# Reshaping a nanobody's interface with rubrerythrin

The target was a rubrerythrin from Caudoviricetes, or possibly one domain of it: MEIFKTLLDQVDDEICGAKEYAELALSLKDDSPQLSSMYNDLSKQEYSHIQILHSHLLKVYESLGEQTDIVQNLFDWQNKKLIDGAAHVKTLIDMYK

The starting binder was a nanobody: QVQLVESGGGLVQAGGSLRLSCAASGIILSDYLMAWYRQDPGKQRALVARILTSGKTYYDDSVKGRFTISRDNAKNTVHLQMNSLKPEDTAVYYCNAQDYPQIAEYWGQGTQVTVSS

A model of the two together, with the target as the first chain:
């Protein structure tokens, strides 16, 4: 159970960091192209970390077997928020020309 | 077997409209991140529009206010309504589905959009 919570927190932290980098990449494009490119590279690397950690979070959750409806509903709610956050990051990265 | 099939492309005069459709089989489209990309000769595919599983949409700045992405879950299709078309919109348009958090992406064959002046 402790490793599940650790993975959940790590996915959330990576989403937050990747979003910040992707936003900086977009905002610095005209004024600081070299820094903009560096933040774009960082955001792509952090996005790959999100995918890896989130994949393993799902595997760990599945390995716990059947859960009560309350636990399953809480996980489904949390997982939807993570998916939306990751998709937002991906979209910011994909908007970088 | 996942398959995405685009349709609705063609030749249109500037100022006109087209509606692109992407029919999906082998996946339930509501479980995927769906997008339209465009490709110019010699360039990488570029994001035009994306629709999230939540229904939230994102657009490239060059098409905001003119293009609308939408999803029809009953028909397992995604659409791109393209209004006020410009010659600059001429490209091959691709439907894309991403199986998050996996790396795998699925692409259609593409449909040509040509906007004449």
């Amino acid at each position: 159970m402790e490793i599940f919570k650790t993975l959940l927190d790590q996915v959330d932290d990576e989403i937050c960091g990747a979003k910040e980098y992707a936003e900086l990449a977009l905002s610095l494009k005209d004024d600081s192209p070299q820094l903009s490119s560096m933040y774009n590279d960082l955001s792509k690397q952090e996005y790959s970390h999100i995918q890896i950690l989130h994949s393993h979070l799902l595997k760990v959750y599945e390995s716990l077997g059947e859960q009560t409806d309350i636990v399953q509903n809480l996980f489904d709610w949390q997982n939807k928020k993570l998916i939306d956050g990751a998709a937002h990051v991906k979209t910011l990265i994909d908007m970088y020309k | 077997q996942v398959q995405l099939v685009e349709s609705g492309g063609g030749l249109v005069q500037a100022g006109g409209s087209l509606r692109l459709s992407c029919a999906a089989s082998g996946i339930i489209l509501s479980d995927y991140l769906m997008a339209w990309y465009r490709q110019d000769p010699g360039k990488q595919r570029a994001l035009v529009a994306r629709i999230l599983t939540s229904g939230k949409t994102y657009y490239d700045d060059s098409v905001k206010g003119r293009f609308t992405i939408s999803r029809d879950n009953a028909k397992n299709t995604v659409h791109l309504q393209m209004n006020s078309l410009k010659p600059e919109d001429t490209a091959v348009y691709y439907c894309n589905a991403q199986d998050y958090p996996q790396i795998a992406e699925y692409w259609g064959q593409g449909t040509q959009v040509t906007v004449s002046s």

The site was mostly helical. The nanobody's CDR3 loop lay against the target's Y47, Q51, H54, I83 and A86, while CDR1 and CDR2 covered the target's A87, H88 and T91. Framework residues reached the target's D94 and K97.

Residues are numbered sequentially along each chain, rather than by an antibody scheme. All structures and outcomes here are computed predictions, plausible but unverified by experiment. Each step mutated the running best, which was initially the starting design.

## The center of the site and the CDR3 loop

Step 1 changed L to V at position 33 and L to Q at position 52. Judged against the running best, the variant's predicted hold on the target was about the same. Both leucines had rested on the target's A87. In a shifted pose, the shorter V33 hardly reached the target and Q52 leaned on its D84. New polar contacts with the target's K80 and D84 may have offset those lost at its D94. The starting design stayed.

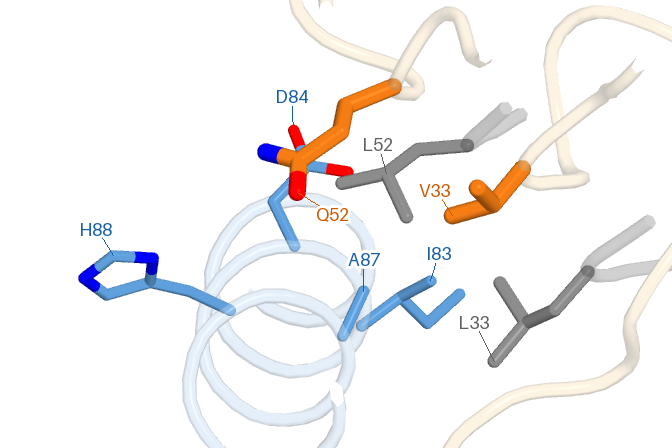
L to V at 33 and L to Q at 52, with old side chains gray, new ones orange, and the target's I83, D84, A87 and H88 blue. Throughout, dashed lines are the polar contacts of just the one model drawn; the text goes by what most predictions agree on, which may be fewer bonds.

Step 2 changed R to Q at position 50 and Q to L at position 98. What this did, basically, was sharply reduce predicted binding. In CDR2, R50 had made a hydrogen bond to the target's T91 and a salt bridge to its D94, while Q98 in CDR3 had only grazed the surface. The variant could not be placed reliably, perhaps because neutral glutamine cannot form that bridge.

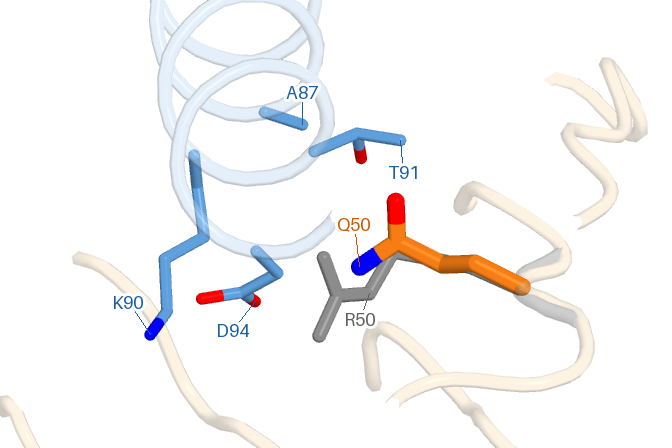
R to Q at 50, overlaid on the earlier pose beside the target's K90, T91 and D94.

Step 3 changed R to E at position 50 and I to H at position 103. Predicted binding afterward was much weaker, and no dependable pose emerged. The binder's I103 had merely brushed the target's Q51, so the likelier cause was the charge reversal, which would set an acid against the target's acidic D94.

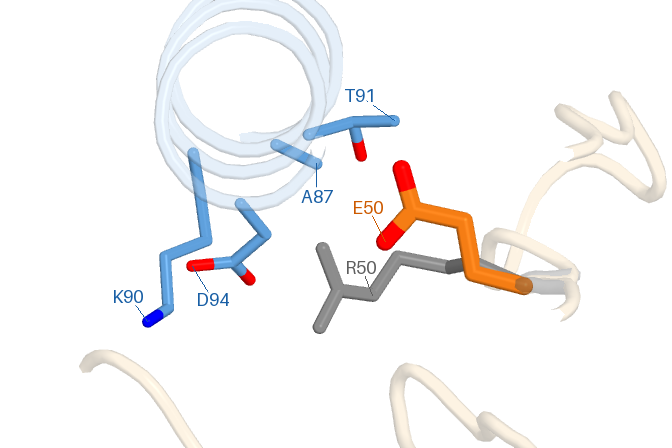
R to E at 50, overlaid on the earlier pose near the target's K90, T91 and D94.

Step 4 changed Q to E at position 98 and P to D at position 101, both in CDR3. I'd call the pair a predicted winner for binding the target. E98 formed a salt bridge with the target's K90, though it also sat near the like charge of the target's D94. P101 had lain against the target's Q51, H54, S55 and L58, whereas D101 made only glancing contact. The new bridge plausibly outweighed that loss, and both mutations were carried forward.

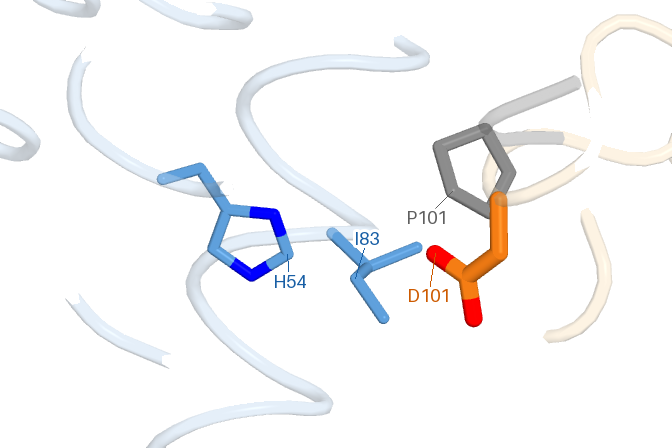
P to D at 101 near the target's H54 and I83, with the old binder laid onto the new pose.

Step 5 changed L to R at position 33 and Y to D at position 100. Against the running best, the modelled hold was far looser, with no trustworthy pose. L33 had contacted the target's A87 and K90, and Y100 its I83 and A86. Burying charges against this largely nonpolar surface was probably costly.

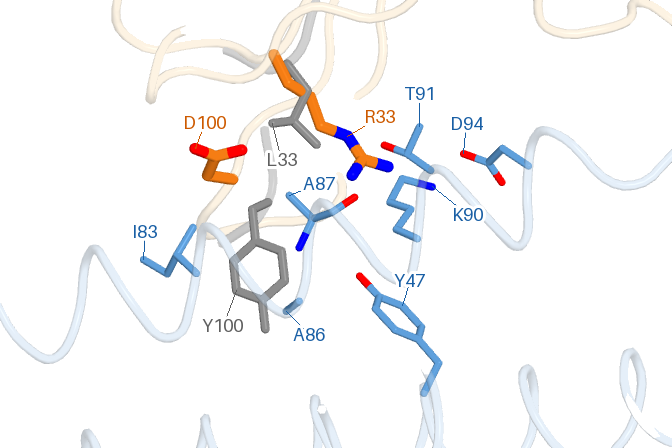
L to R at 33 and Y to D at 100, overlaid on the earlier pose by the target's I83, A86, A87 and K90.

## CDR2 and its neighbors along the target helix

Step 6 changed S to R at position 54 and K to Y at position 56. The effect was to reduce predicted binding. S54 had hydrogen-bonded to the target's D84, and K56 had formed a salt bridge with it. R54 took over the bridge, but Y56 scarcely reached that acid, and the binder's L47 left the target's D94 and M95. Relocating the positive charge apparently did not repay those losses.

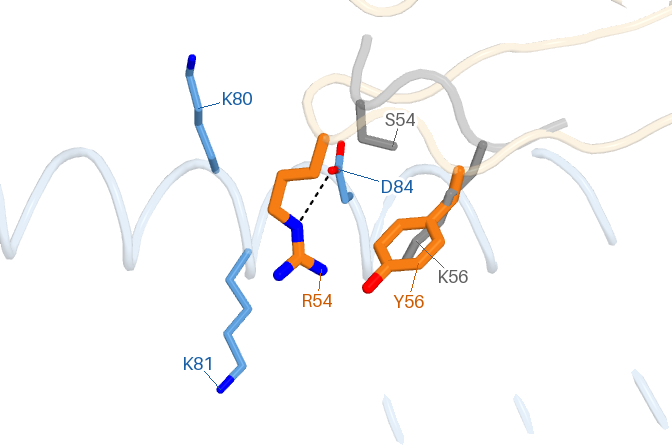
S to R at 54 and K to Y at 56, with the target's K80, K81 and D84.

Step 7 changed L to M at position 52 and Y to G at position 100. Computed binding was much weaker, and the binder's placement was uncertain. Methionine might have preserved leucine's contact with the target's A87, but glycine had no side chain to cover its I83 and A86, and may also have loosened the loop.

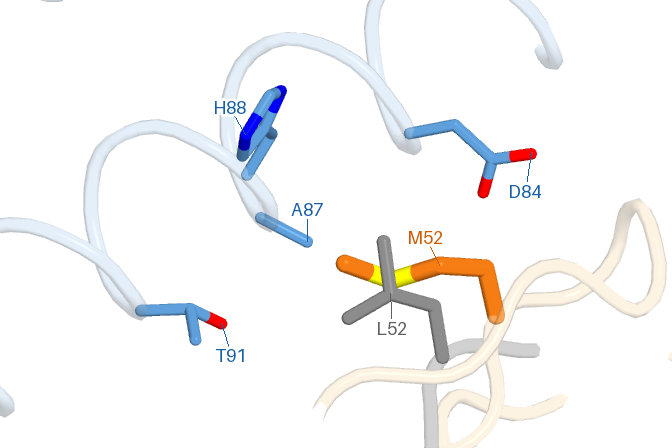
L to M at 52, with the target's D84, A87, H88 and T91.

Step 8 changed L to A at position 52 and Y to S at position 100. I'd call this a heavy loser for predicted binding. A52 only skimmed the target's A87, and S100 its I83, where the larger residues had fitted closely. Shrinking both side chains probably left too little nonpolar surface buried.

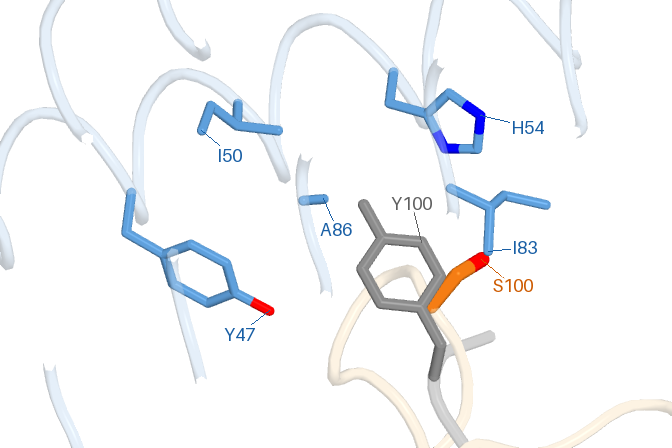
Y to S at 100, with the target's Y47, H54, I83 and A86.

Step 9 changed L to Y at position 52 and Y to T at position 58. Compared with the running best, the predicted hold was far looser. Y52 reached more of the target than leucine had and hydrogen-bonded to its T91, but T58 lost tyrosine's packing and hydrogen bond with the target's H88. The pose shifted and framework contacts fell away, so gains at one position came with losses elsewhere.

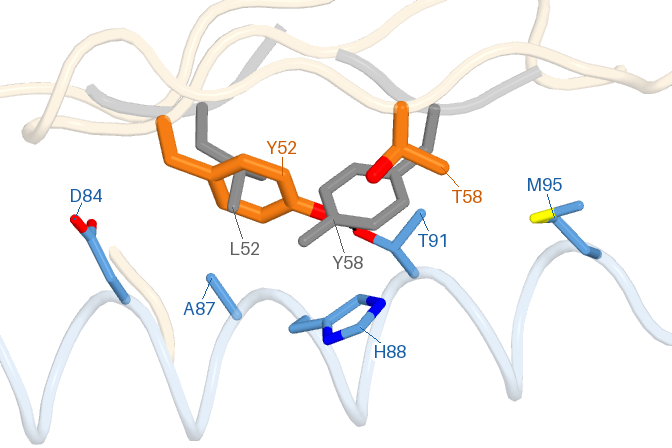
L to Y at 52 and Y to T at 58, with the target's D84, A87, H88 and T91.

Step 10 changed L to T at position 52 and E back to Q at position 98. Basically, this reduced modelled binding. T52 still rested on the target's A87, but Q98 lost the salt bridge to its K90. Together with step 4, this suggested that the acid at 98 was useful, although neither step tested it alone.

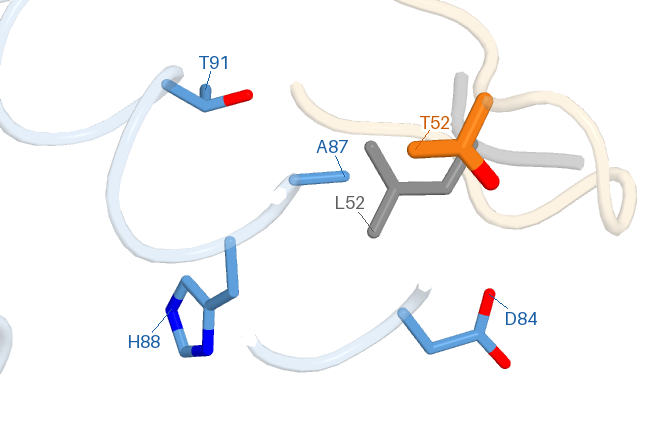
L to T at 52, with the target's D84, A87, H88 and T91.

Step 11 changed S to I at position 54 and Y to W at position 58. Binding was predicted to be far weaker, and no reliable pose was found. Both mutations removed hydroxyl groups, from residues that had hydrogen-bonded to the target's D84 and H88 respectively. The added bulk may also have fitted poorly.

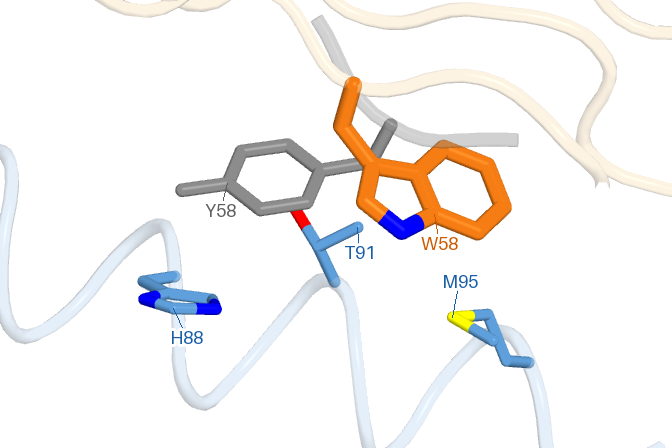
Y to W at 58, with the target's H88, T91 and M95.

Step 12 changed L to R at position 52 and Y to E at position 59. I'd call these a predicted loser by a wide margin. Y59 had had little contact with the target's M95, while arginine would bring a long, charged chain to leucine's spot on the target's A87. Without a credible pose, that mismatch remained a guess.

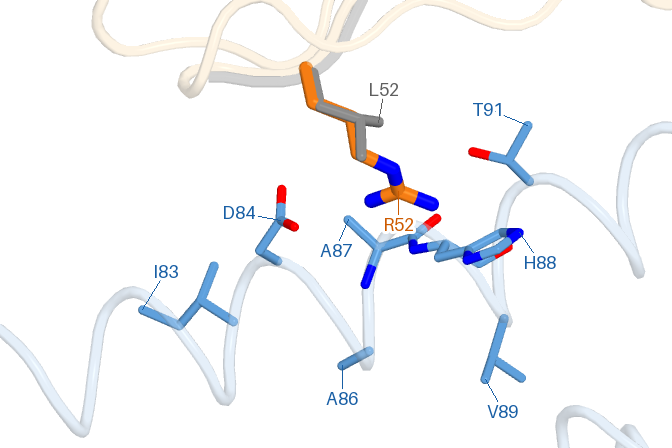
L to R at 52, overlaid on the earlier pose among the target's D84, A87, H88 and T91.

Step 13 changed S to Y at position 54 and E to P at position 98. Judged against the running best, the computed hold was much looser, with no settled pose. Proline could not keep the salt bridge to the target's K90 and may have distorted CDR3, while tyrosine may have crowded serine's former partner, the target's D84.

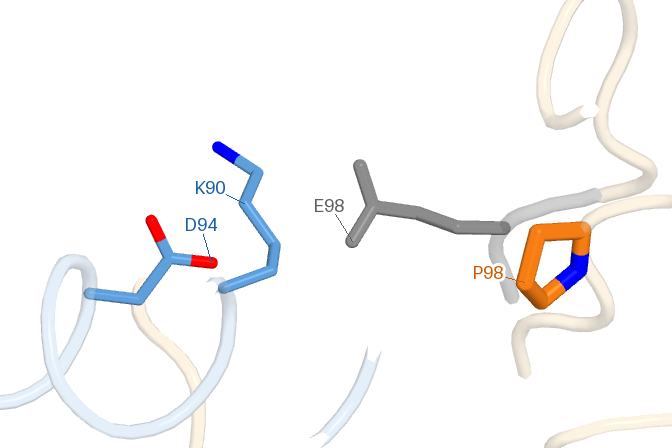
E to P at 98, with the target's K90 and D94.

Step 14 changed S to K at position 54 and Y to D at position 58. What this did was lower predicted binding. K54 lay against the target's W77, K80 and K81, and D58 kept tyrosine's contacts with the target's H88 and T91. The pose shifted, and placing lysine near other lysines may have hurt, but the contacts gave no clear explanation.

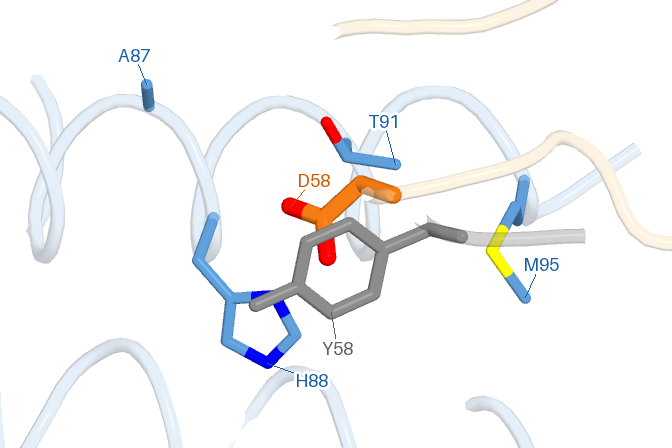
Y to D at 58, with the target's A87, H88, T91 and M95.

## CDR1, CDR2 and the patch under CDR3

Step 15 changed Y to V at position 32 and Y to F at position 100. Predicted binding afterward was stronger. Position 32 had no lasting target contact in either form. Y100 had covered the target's I83 and A86, and in a shifted pose F100 also reached its Y47, I50, Q51 and H54. Shedding the hydroxyl plausibly let the ring settle more fully into this patch, though V32 could have helped indirectly. Both mutations joined the running best.

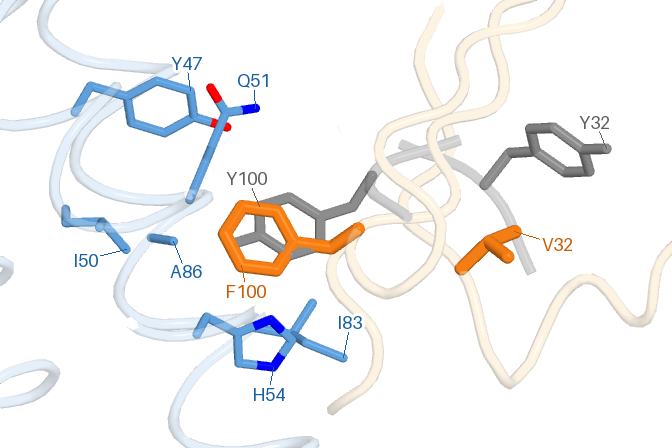
Y to F at 100 and Y to V at 32, with the target's Y47, I50, Q51, H54, I83 and A86.

Step 16 changed Y to G at position 58 and F to I at position 100. I'd call the combination a major loser for modelled binding. G58 gave up the target's H88 and T91, and I100 kept the target's I83 and A86 but lost the stretch from its Y47 to H54. A branched side chain seemed unable to span the patch as the flat ring had.

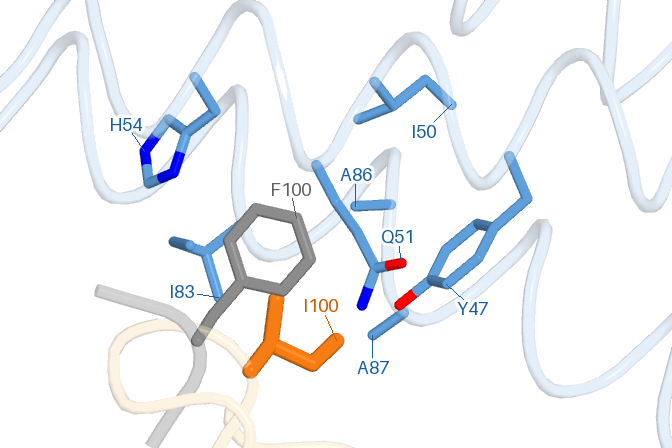
F to I at 100, with the target's Y47, H54, I83, A86 and A87.

Step 17 changed L to I at position 52 and Y to T at position 58. Relative to the running best, the expected hold was far looser. I52 kept leucine's contacts with the target's D84 and A87, whereas T58 again failed to reach its H88. As in step 9, this pointed to the missing tyrosine.

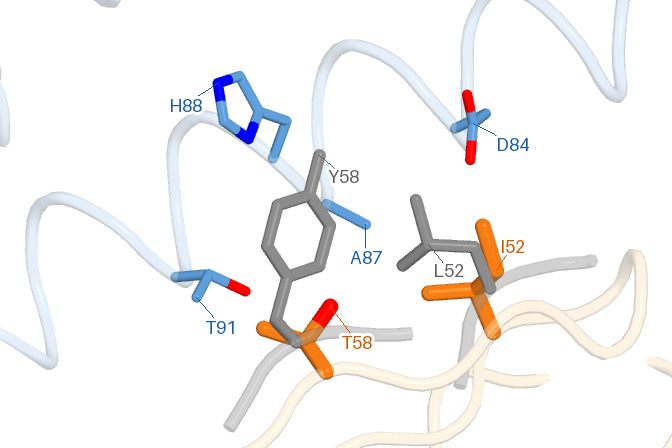
L to I at 52 and Y to T at 58, with the target's D84, A87, H88 and T91.

Step 18 changed R to W at position 50 and F to Q at position 100. In essence, this cut predicted binding severely and left the pose unresolved. The variant lacked both the charge that had paired with the target's D94 and the ring that had spanned its Y47 and I83, and either loss could have been responsible.

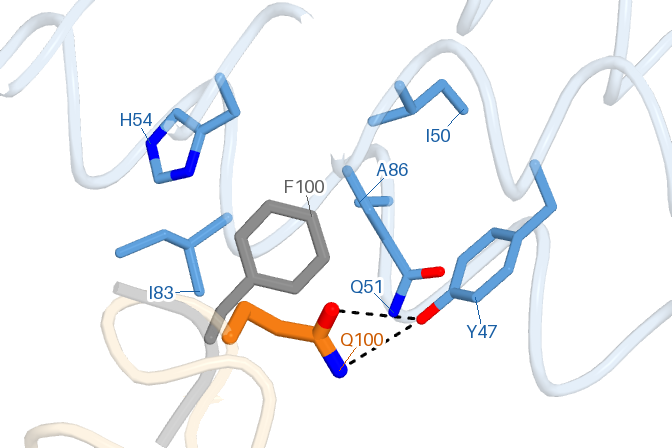
F to Q at 100, with the target's Y47, I50, H54 and I83.

Step 19 changed L to N at position 33 and M to T at position 34, both in CDR1. Binding was computed to be stronger. L33 had leaned on the target's I83 and A87. N33 kept the latter contact and hydrogen-bonded to the backbone of I83, which leucine's side chain could not do. That bond was a likely contributor, since position 34 had no persistent target contact before or after. Both mutations were kept.

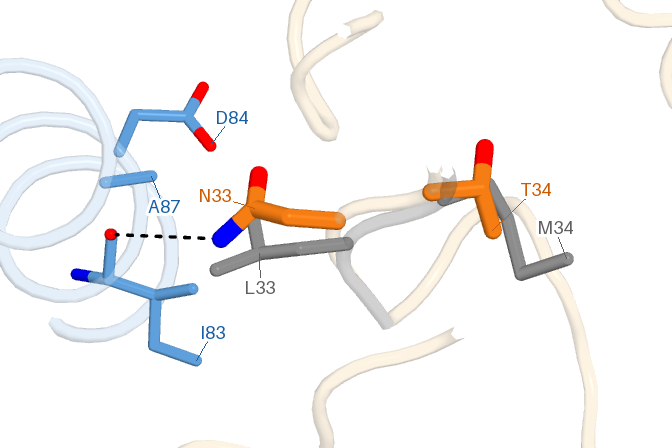
L to N at 33 and M to T at 34, with the target's I83, D84 and A87.

## The whole interface

The overall best combined the mutations of steps 4, 15 and 19, and was predicted to bind far better than the start: QVQLVESGGGLVQAGGSLRLSCAASGIILSDVNTAWYRQDPGKQRALVARILTSGKTYYDDSVKGRFTISRDNAKNTVHLQMNSLKPEDTAVYYCNAEDFDQIAEYWGQGTQVTVSS

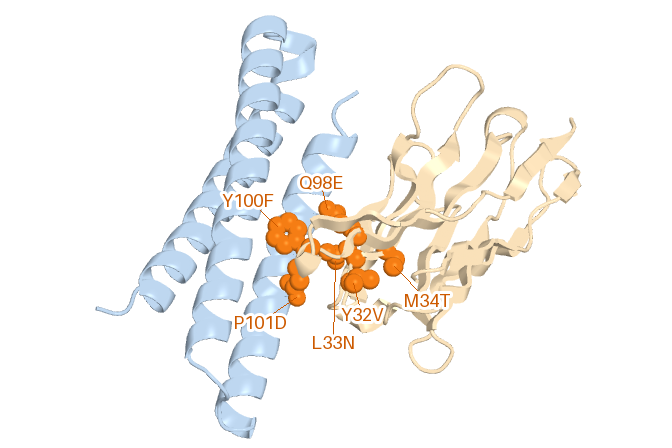
The final complex, with the target pale blue, the binder pale orange, and side chains that differ from the start as orange spheres.

The predictions favored an aromatic ring at binder position 100, best as phenylalanine, across the target's Y47, I50, Q51, H54, I83 and A86. They also favored tyrosine at 58 against the target's H88 and T91. Around these rings, they favored complementary charges: the binder's R50 with the target's D94, and its E98 with the target's K90. Compact hydrogen-bonding residues suited the region around the target's I83 and D84, namely asparagine at 33 and serine at 54. At 52, no variant improved on leucine, though one carrying glutamine roughly matched it.

Because mutations came in pairs, these preferences remained inferences. The predictions went against designs that replaced R50, put small or nonaromatic residues at 100, enlarged S54, or gave up the contact between position 58 and the target's H88.